Shaping a minibinder for an AraC family regulator

The target, an AraC family transcriptional regulator from Burkholderia ambifaria: MQRRLVCGPRHREPHSTWATEGATGHGWLSGAIDSRINPAMSAMHADPGRAWTVNDLAELSNLSRSAFADRFQRVVGQAPLSHLTTWRLDRAAELLRYSRAPVADIANRVGQPSEAAFSRAFRGRYEMSPMQWRRANTEQVRVMLGVGGADAR

The starting 86-residue binder: MRERIKAKIEALDEILKRGDLSPKFRKDVEEIRDFLKKVLELFSSDEELRIKVDFVRLFLFHKLGENSKDRDYQQGLKILLEIFQQ

In silico complex, binder last:
């Protein structure tokens, strides 16, 4: 009996994973294959440090601003700029794990030119500073830096 | 690149055969697996495929960030990262 739902799953059935369980990880990946949202997701991936606006992203998707925001929320599960905010921190975590770039450089690459503001936001999400997180996550990464960090980007 | 993605799908299928996965982790593995199957259906160029694999890696970091306090779950995510570092 997996009444894990915390209070017992009254009426919703397990089959509705995408709709009833809210913002799991599926919304994030769903944007990367949705025919209208994918261009915006790919653009943010390619240039996370750019000062994207909802209008910029909507234009890439060939949607009005309101239609884009509504579809992005439905498919991804959060507002576009909220998604970009967490995306930048998660991209930074990847860069910390797979490269030796200075924290200031990583902050700048993900659109956070104030290293202090970046470190505060990063700590809020990952519960430690960027340098602490790098140290905790590099013992195996050291042997793999040539694969990820040497990617010709 | 298609063969590398097929190998990753096979690795995820092996993980899904385990009976000891938490529901949360099992759901994530299924979502990644289903995503990769869709990627193979929708995209053909190696560049596009490589980008979608990059999305999976960032998805794993997204989950690490959302679950910074859940050590068992984070350990599972790091195993998945090993699959996607290749």

The site is mostly helical. The binder's third helix runs from a largely hydrophobic target patch (Trp28, Leu29, Ala32, Ile33), past charged Asp90, Glu94 and Arg97, to Tyr126 and Trp133. Every structure here, and every gain, loss or tie, is computed rather than measured. Below, changed residues belong to the binder and the partners they touch to the target.

1. What does F61M + K63M + L81W do? Phe61 nestles among Ala93, Arg97, Tyr98 and Trp133, Lys63 is free, and Leu81 touches Arg97. The candidate is predicted to diminish binding. Met63 finds His26, but Trp81 has no steady partner and Met61 keeps only Trp133, perhaps filling the pocket less well than a ring.

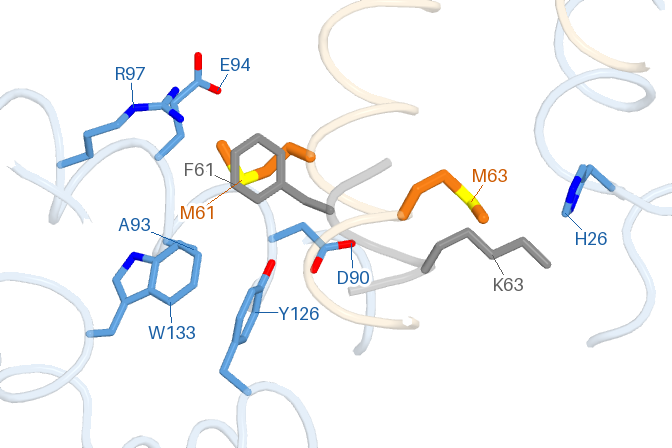
F61M and K63M near target His26, Arg97 and Trp133, with old side chains gray, new ones orange and target residues blue. Throughout, dashed lines are the polar contacts of just the one model drawn; the text counts only contacts that most of the models share.

2. How does K52R + F59V + K63L fare? Lys52 hydrogen-bonds to Asn38 and the Ala32 backbone, Phe59 contacts Trp28 and Leu29, and Lys63 is free. Predicted binding diminishes. Arg52 and Val59 keep those partners, but binder Leu58 loses Trp28, so nearby packing may loosen.

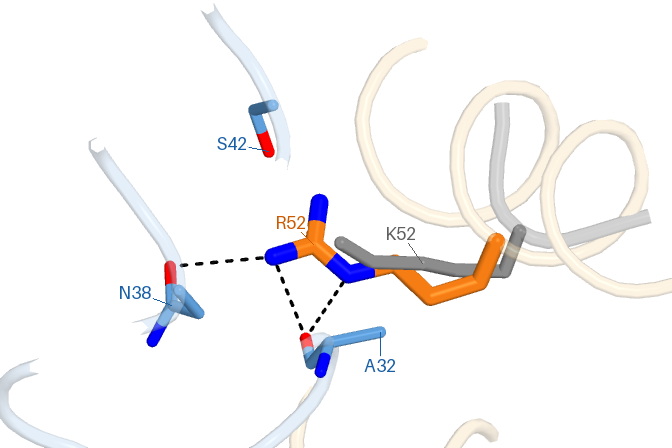
K52R beside target Ala32, Asn38 and Ser42.

3. What about E31L + E66K + E82R? Glu31 grazes His26 and Leu29, Glu66 grazes Arg125, and Glu82 has no partner. This is predicted to diminish binding sharply. Leu31 reaches Trp18, but the binder shifts, pulling its Leu58 and Phe59 off Trp28. The added positive charge may also suit this arginine-rich surface poorly.

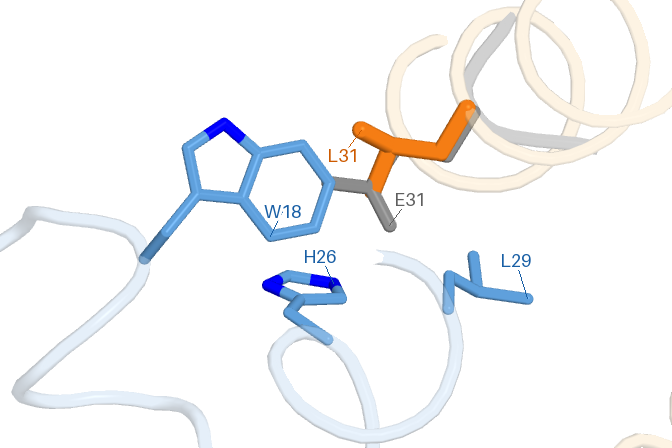
E31L by target Trp18, His26 and Leu29, with the old binder overlaid on the new pose.

4. What follows from L42S + F43I + L64T? Leu42 rests on Ile33, Phe43 skims the same area, and Leu64 brushes Tyr126 and Trp133. Binding is predicted to diminish. Thr64 meets Tyr126, but Ser42 and Ile43 make no lasting contact, probably leaving target Ile33 less covered.

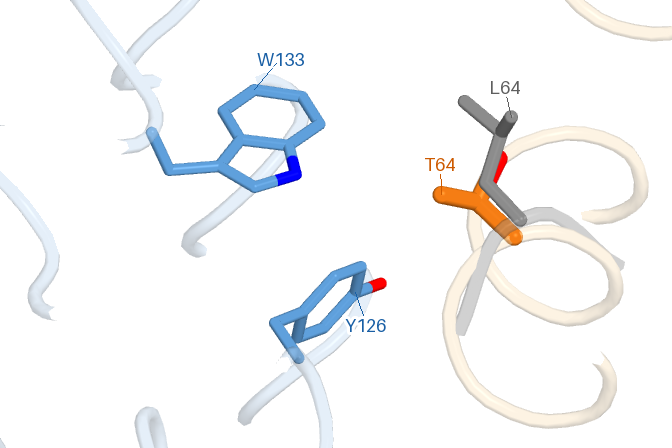
L64T near target Tyr126 and Trp133.

5. How does E31I + F55Y + K78R compare? Phe55 sits among Trp28, Ala32, Met41, His45 and Trp87, while Glu31 grazes His26 and Lys78 grazes Asn137. The changes are predicted to diminish binding. Tyr55 hydrogen-bonds to Ser42 but leaves Trp28, and Arg78 bonds to Asn137 and Gln140 but approaches like-charged Arg97. The new bonds may not repay those costs.

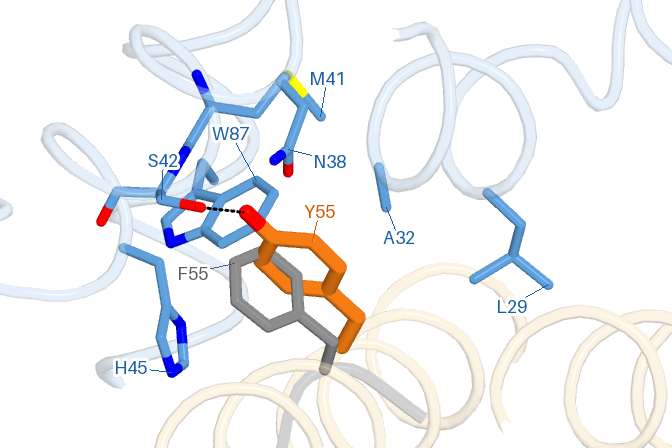
F55Y among target Met41, Ser42, His45 and Trp87.

6. What happens with F35H + R57T + F59D? Phe35 covers Leu29, Ala32 and Ile33, Arg57 forms a salt bridge with Glu94, and Phe59 contacts Trp28 and Leu29. Predicted binding diminishes greatly. The bridge disappears, and His35 and Asp59 retain only Leu29. Polar groups likely suit this oily patch badly.

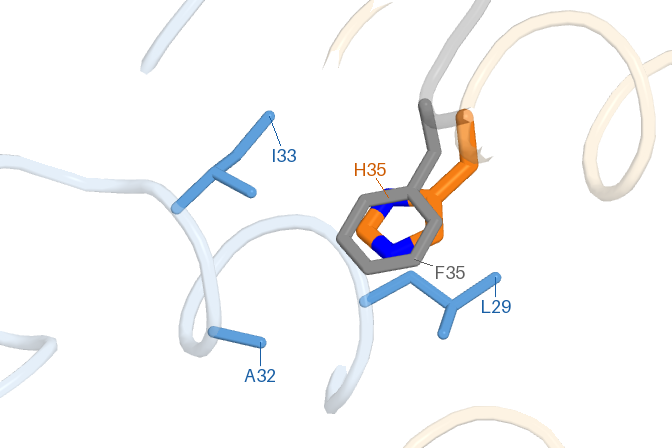
F35H against target Leu29, Ala32 and Ile33.

7. And D54L + F61N + S68W? Asp54 touches His45, Phe61 fills its pocket, and Ser68 hydrogen-bonds to Glu127. The set is predicted to diminish binding steeply. The binder moves, Leu54 leaves His45, and Trp68 turns to Met128. Asn61 offers just a hydrogen bond to Arg97, probably a poor trade for the ring's packing.

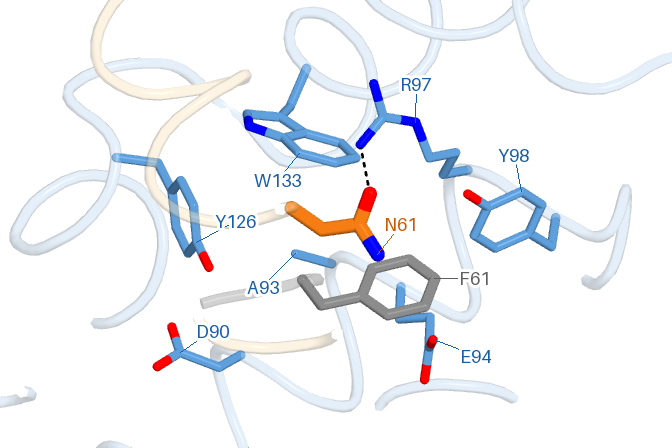
F61N among target Arg97, Tyr98 and Trp133.

8. Where does F55V + H62I + G65Y lead? Phe55 lies between Trp28 and Trp87, His62 hydrogen-bonds to Asp90 and Arg125, and Gly65 is only loosely near Tyr126. Predicted binding is essentially unchanged. In a shifted pose, Val55 keeps only His45 and Trp87 and Ile62 loses the hydrogen bonds, but Tyr65 settles against Tyr126 and Trp133, which may compensate.

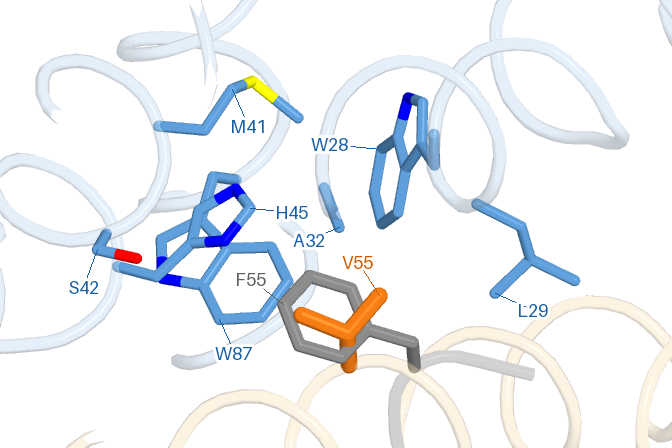
F55V near target Trp28, His45 and Trp87.

9. What comes of K27Q + H62W + G65D? Lys27 is free, His62 touches Trp28 and bonds to Asp90 and Arg125, and Gly65 skims Tyr126. A large drop in binding is predicted. Asp65 forms a salt bridge with Arg97, but the binder shifts and Trp62, possibly too bulky, trades Trp28 and Asp90 for Thr24.

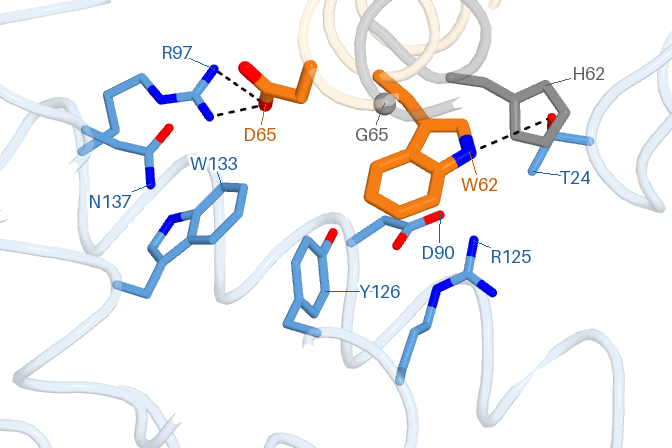
H62W and G65D near target Thr24, Arg97 and Arg125, with the old binder overlaid on the new pose.

10. How about F35V + R57V + L81D? Phe35 spans Leu29, Ala32 and Ile33, Arg57 pairs with Glu94, and Leu81 touches Arg97. This candidate is predicted to diminish binding severely. The binder repositions, Val35 reaches only Leu29, Val57 has no partner, and Asp81 meets Met144. Valine is hydrophobic, so size may matter at 35 too.

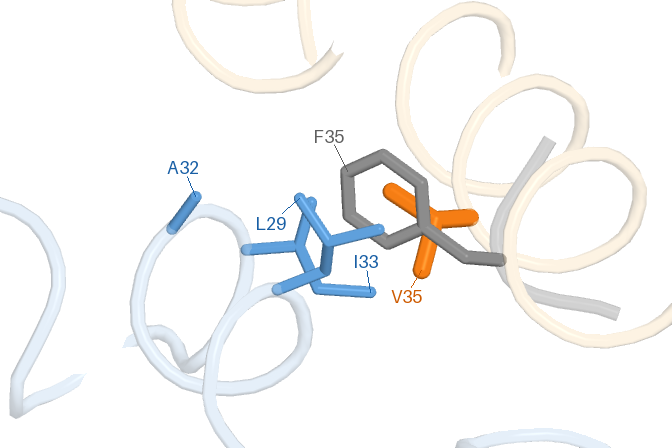
F35V against target Leu29, Ala32 and Ile33.

11. What is the effect of K38I + F61Q + S68Y? Lys38 leans on Ile33, Phe61 occupies its pocket, and Ser68 contacts Tyr126 and Glu127. Predicted binding diminishes markedly. Ile38 keeps Ile33, but Tyr68 moves to Met128 and Gln61 holds only Asp90 and Ala93, again suggesting an underfilled pocket.

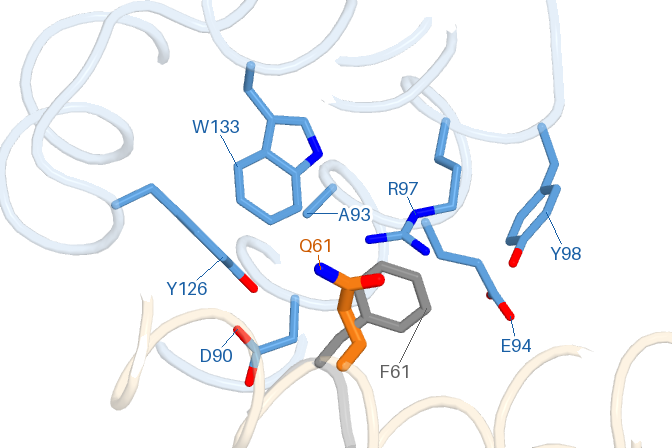
F61Q among target Asp90, Ala93 and Trp133.

12. What does I51Y + L58M + Q85R bring? Ile51 brushes His45, Leu58 lies against Trp28, Trp87, Arg91 and Glu94, and Gln85 touches Tyr98. The changes are predicted to boost binding, and all carry into the new running best. Tyr51 touches Ser42 and hydrogen-bonds to His45, Met58 adds Asp90, and Arg85 keeps Tyr98. Binder Asp54 also gains a salt bridge with Arg91, though it nears Glu94. Extending contacts while preserving old ones probably helps.

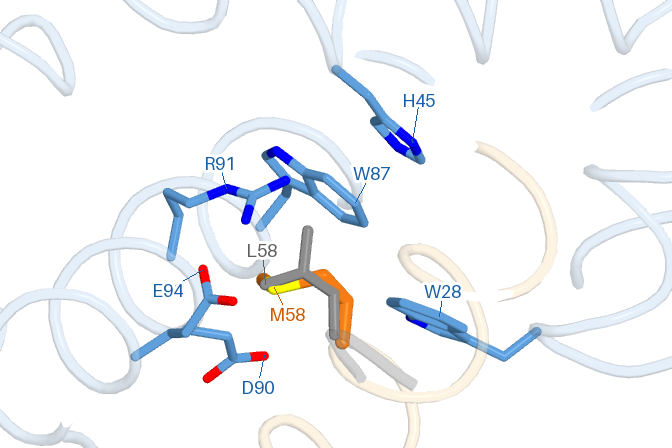
L58M among target Trp28, Trp87, Asp90 and Arg91.

13. How does I32F + F43V + F55M do? Ile32 grazes Leu29, Phe43 now rests on Ile33, and Phe55 contacts Trp28, Leu29, Ala32, Met41 and His45. Against the new running best, predicted binding diminishes. Phe32 engages Leu29 and Met55 gains Trp87, but Met55 loses Leu29 and Met41, and Val43 leaves Ile33, perhaps thinning the hydrophobic cover.

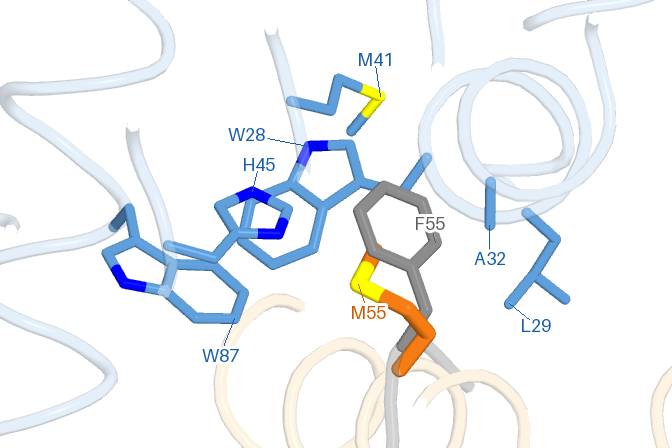
F55M among target Trp28, Ala32, His45 and Trp87.

14. What happens under M58L + S68A + K69P? Met58 stretches from Trp28 to Glu94, while Ser68 hydrogen-bonds to Glu127 and Lys69 forms a salt bridge with it. This is predicted to diminish binding greatly. The binder shifts, Leu58 touches only His45 and Trp87, and both bonds to Glu127 vanish. Since the start also has leucine at 58, the loop changes may share the blame.

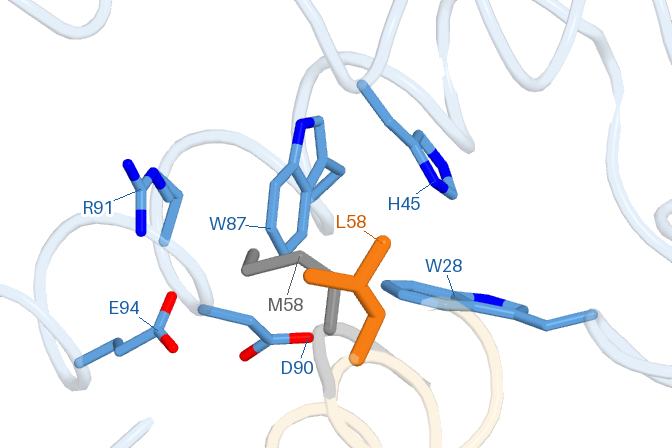
M58L near target Trp28, His45 and Trp87.

15. What of F43G + R57H + K69Q? Phe43 touches Ile33, and Arg57 and Lys69 pair with Glu94 and Glu127, respectively. Binding is predicted to diminish. Gly43 loses contact, His57 turns to Tyr98, and Gln69 hydrogen-bonds to Glu127. Giving up both salt bridges is a plausible cost.

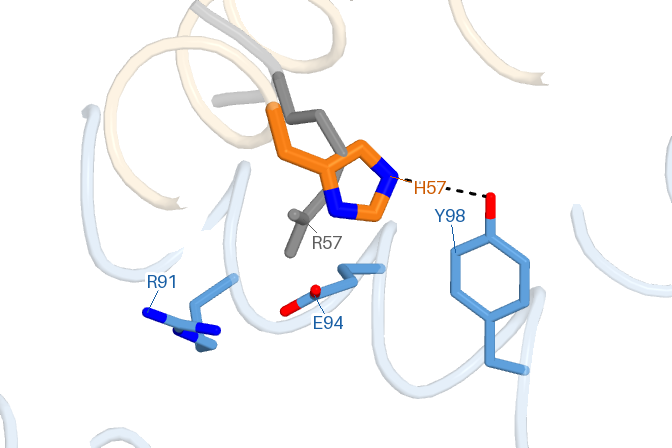
R57H near target Arg91, Glu94 and Tyr98.

16. How does F43L + F55Y + F61A turn out? Phe43 touches Ile33, Phe55 lies against Trp28 and Leu29, and Phe61 fills its pocket. Predicted binding diminishes sharply. The pose moves, Leu43 disengages, and Tyr55 leaves Trp28 and Leu29 while hydrogen-bonding to Asn38 and Ser42. Ala61 hardly reaches the target, likely leaving a cavity.

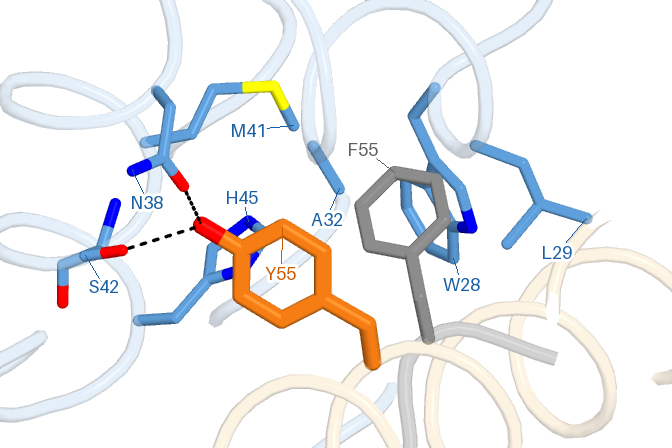
F55Y among target Trp28, Asn38 and Ser42.

17. What results from D28A + G65A + S68P? Asp28 is free, Gly65 skims Arg125 and Tyr126, and Ser68 touches Tyr126 and hydrogen-bonds to Glu127. The candidate is predicted to boost binding and becomes the running best. Ala28 stays free, Ala65 nestles against Arg125 and Tyr126, and Pro68 rests on Glu127 without the hydrogen bond. Alanine may steady the helices and proline stiffen the loop, though no change is tested alone.

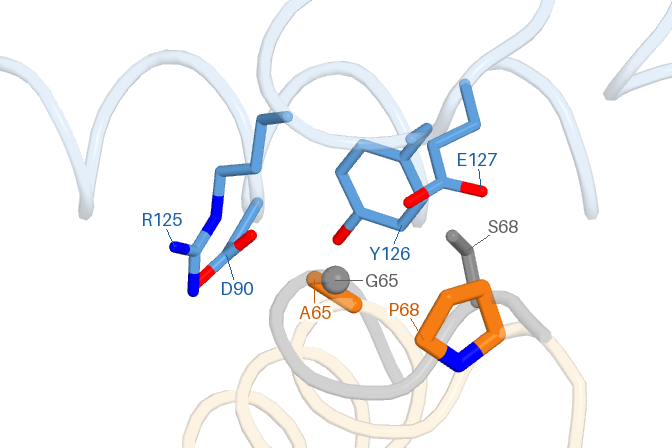
G65A and S68P beside target Arg125, Tyr126 and Glu127.

The overall best carries D28A + I51Y + L58M + G65A + S68P + Q85R. It is predicted to bind far better than the start, with a confidently modelled interface.

Its sequence: MRERIKAKIEALDEILKRGDLSPKFRKAVEEIRDFLKKVLELFSSDEELRYKVDFVRMFLFHKLAENPKDRDYQQGLKILLEIFRQ

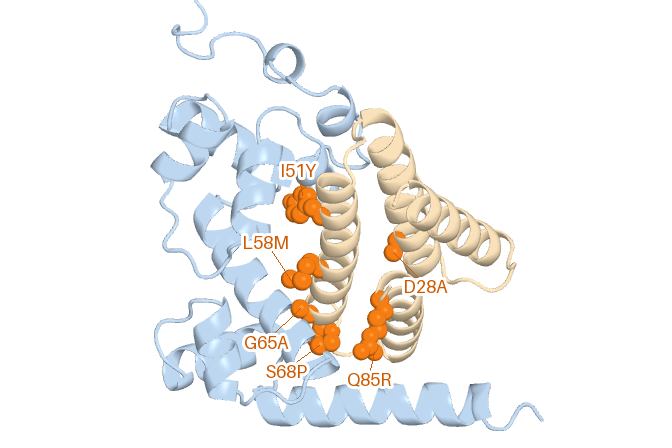
The final complex, with the target pale blue, the binder pale orange and side chains differing from the start as orange spheres.

What does this target want? Changes came in groups, so single positions remain inferences. The predictions favor a binder whose third helix carries the interface, with Phe61 in the pocket by target Tyr98 and Trp133. Binder Phe35, Leu42, Phe55 and Phe59 cover the target's hydrophobic patch, although valine at 55 is tolerated alongside Ile62 and Tyr65.

Around that core, they favor binder Arg57 facing target Glu94, Lys52 bonding to Asn38, Tyr51 against His45, Met58 on Trp87, and His62 and a small Ala65 by Arg125, followed by proline at 68. They disfavor smaller or polar residues at binder positions 35, 59 and 61, tyrosine at 55, bulky rings at 62 or 68, and replacing Phe43, Arg57 or Lys69.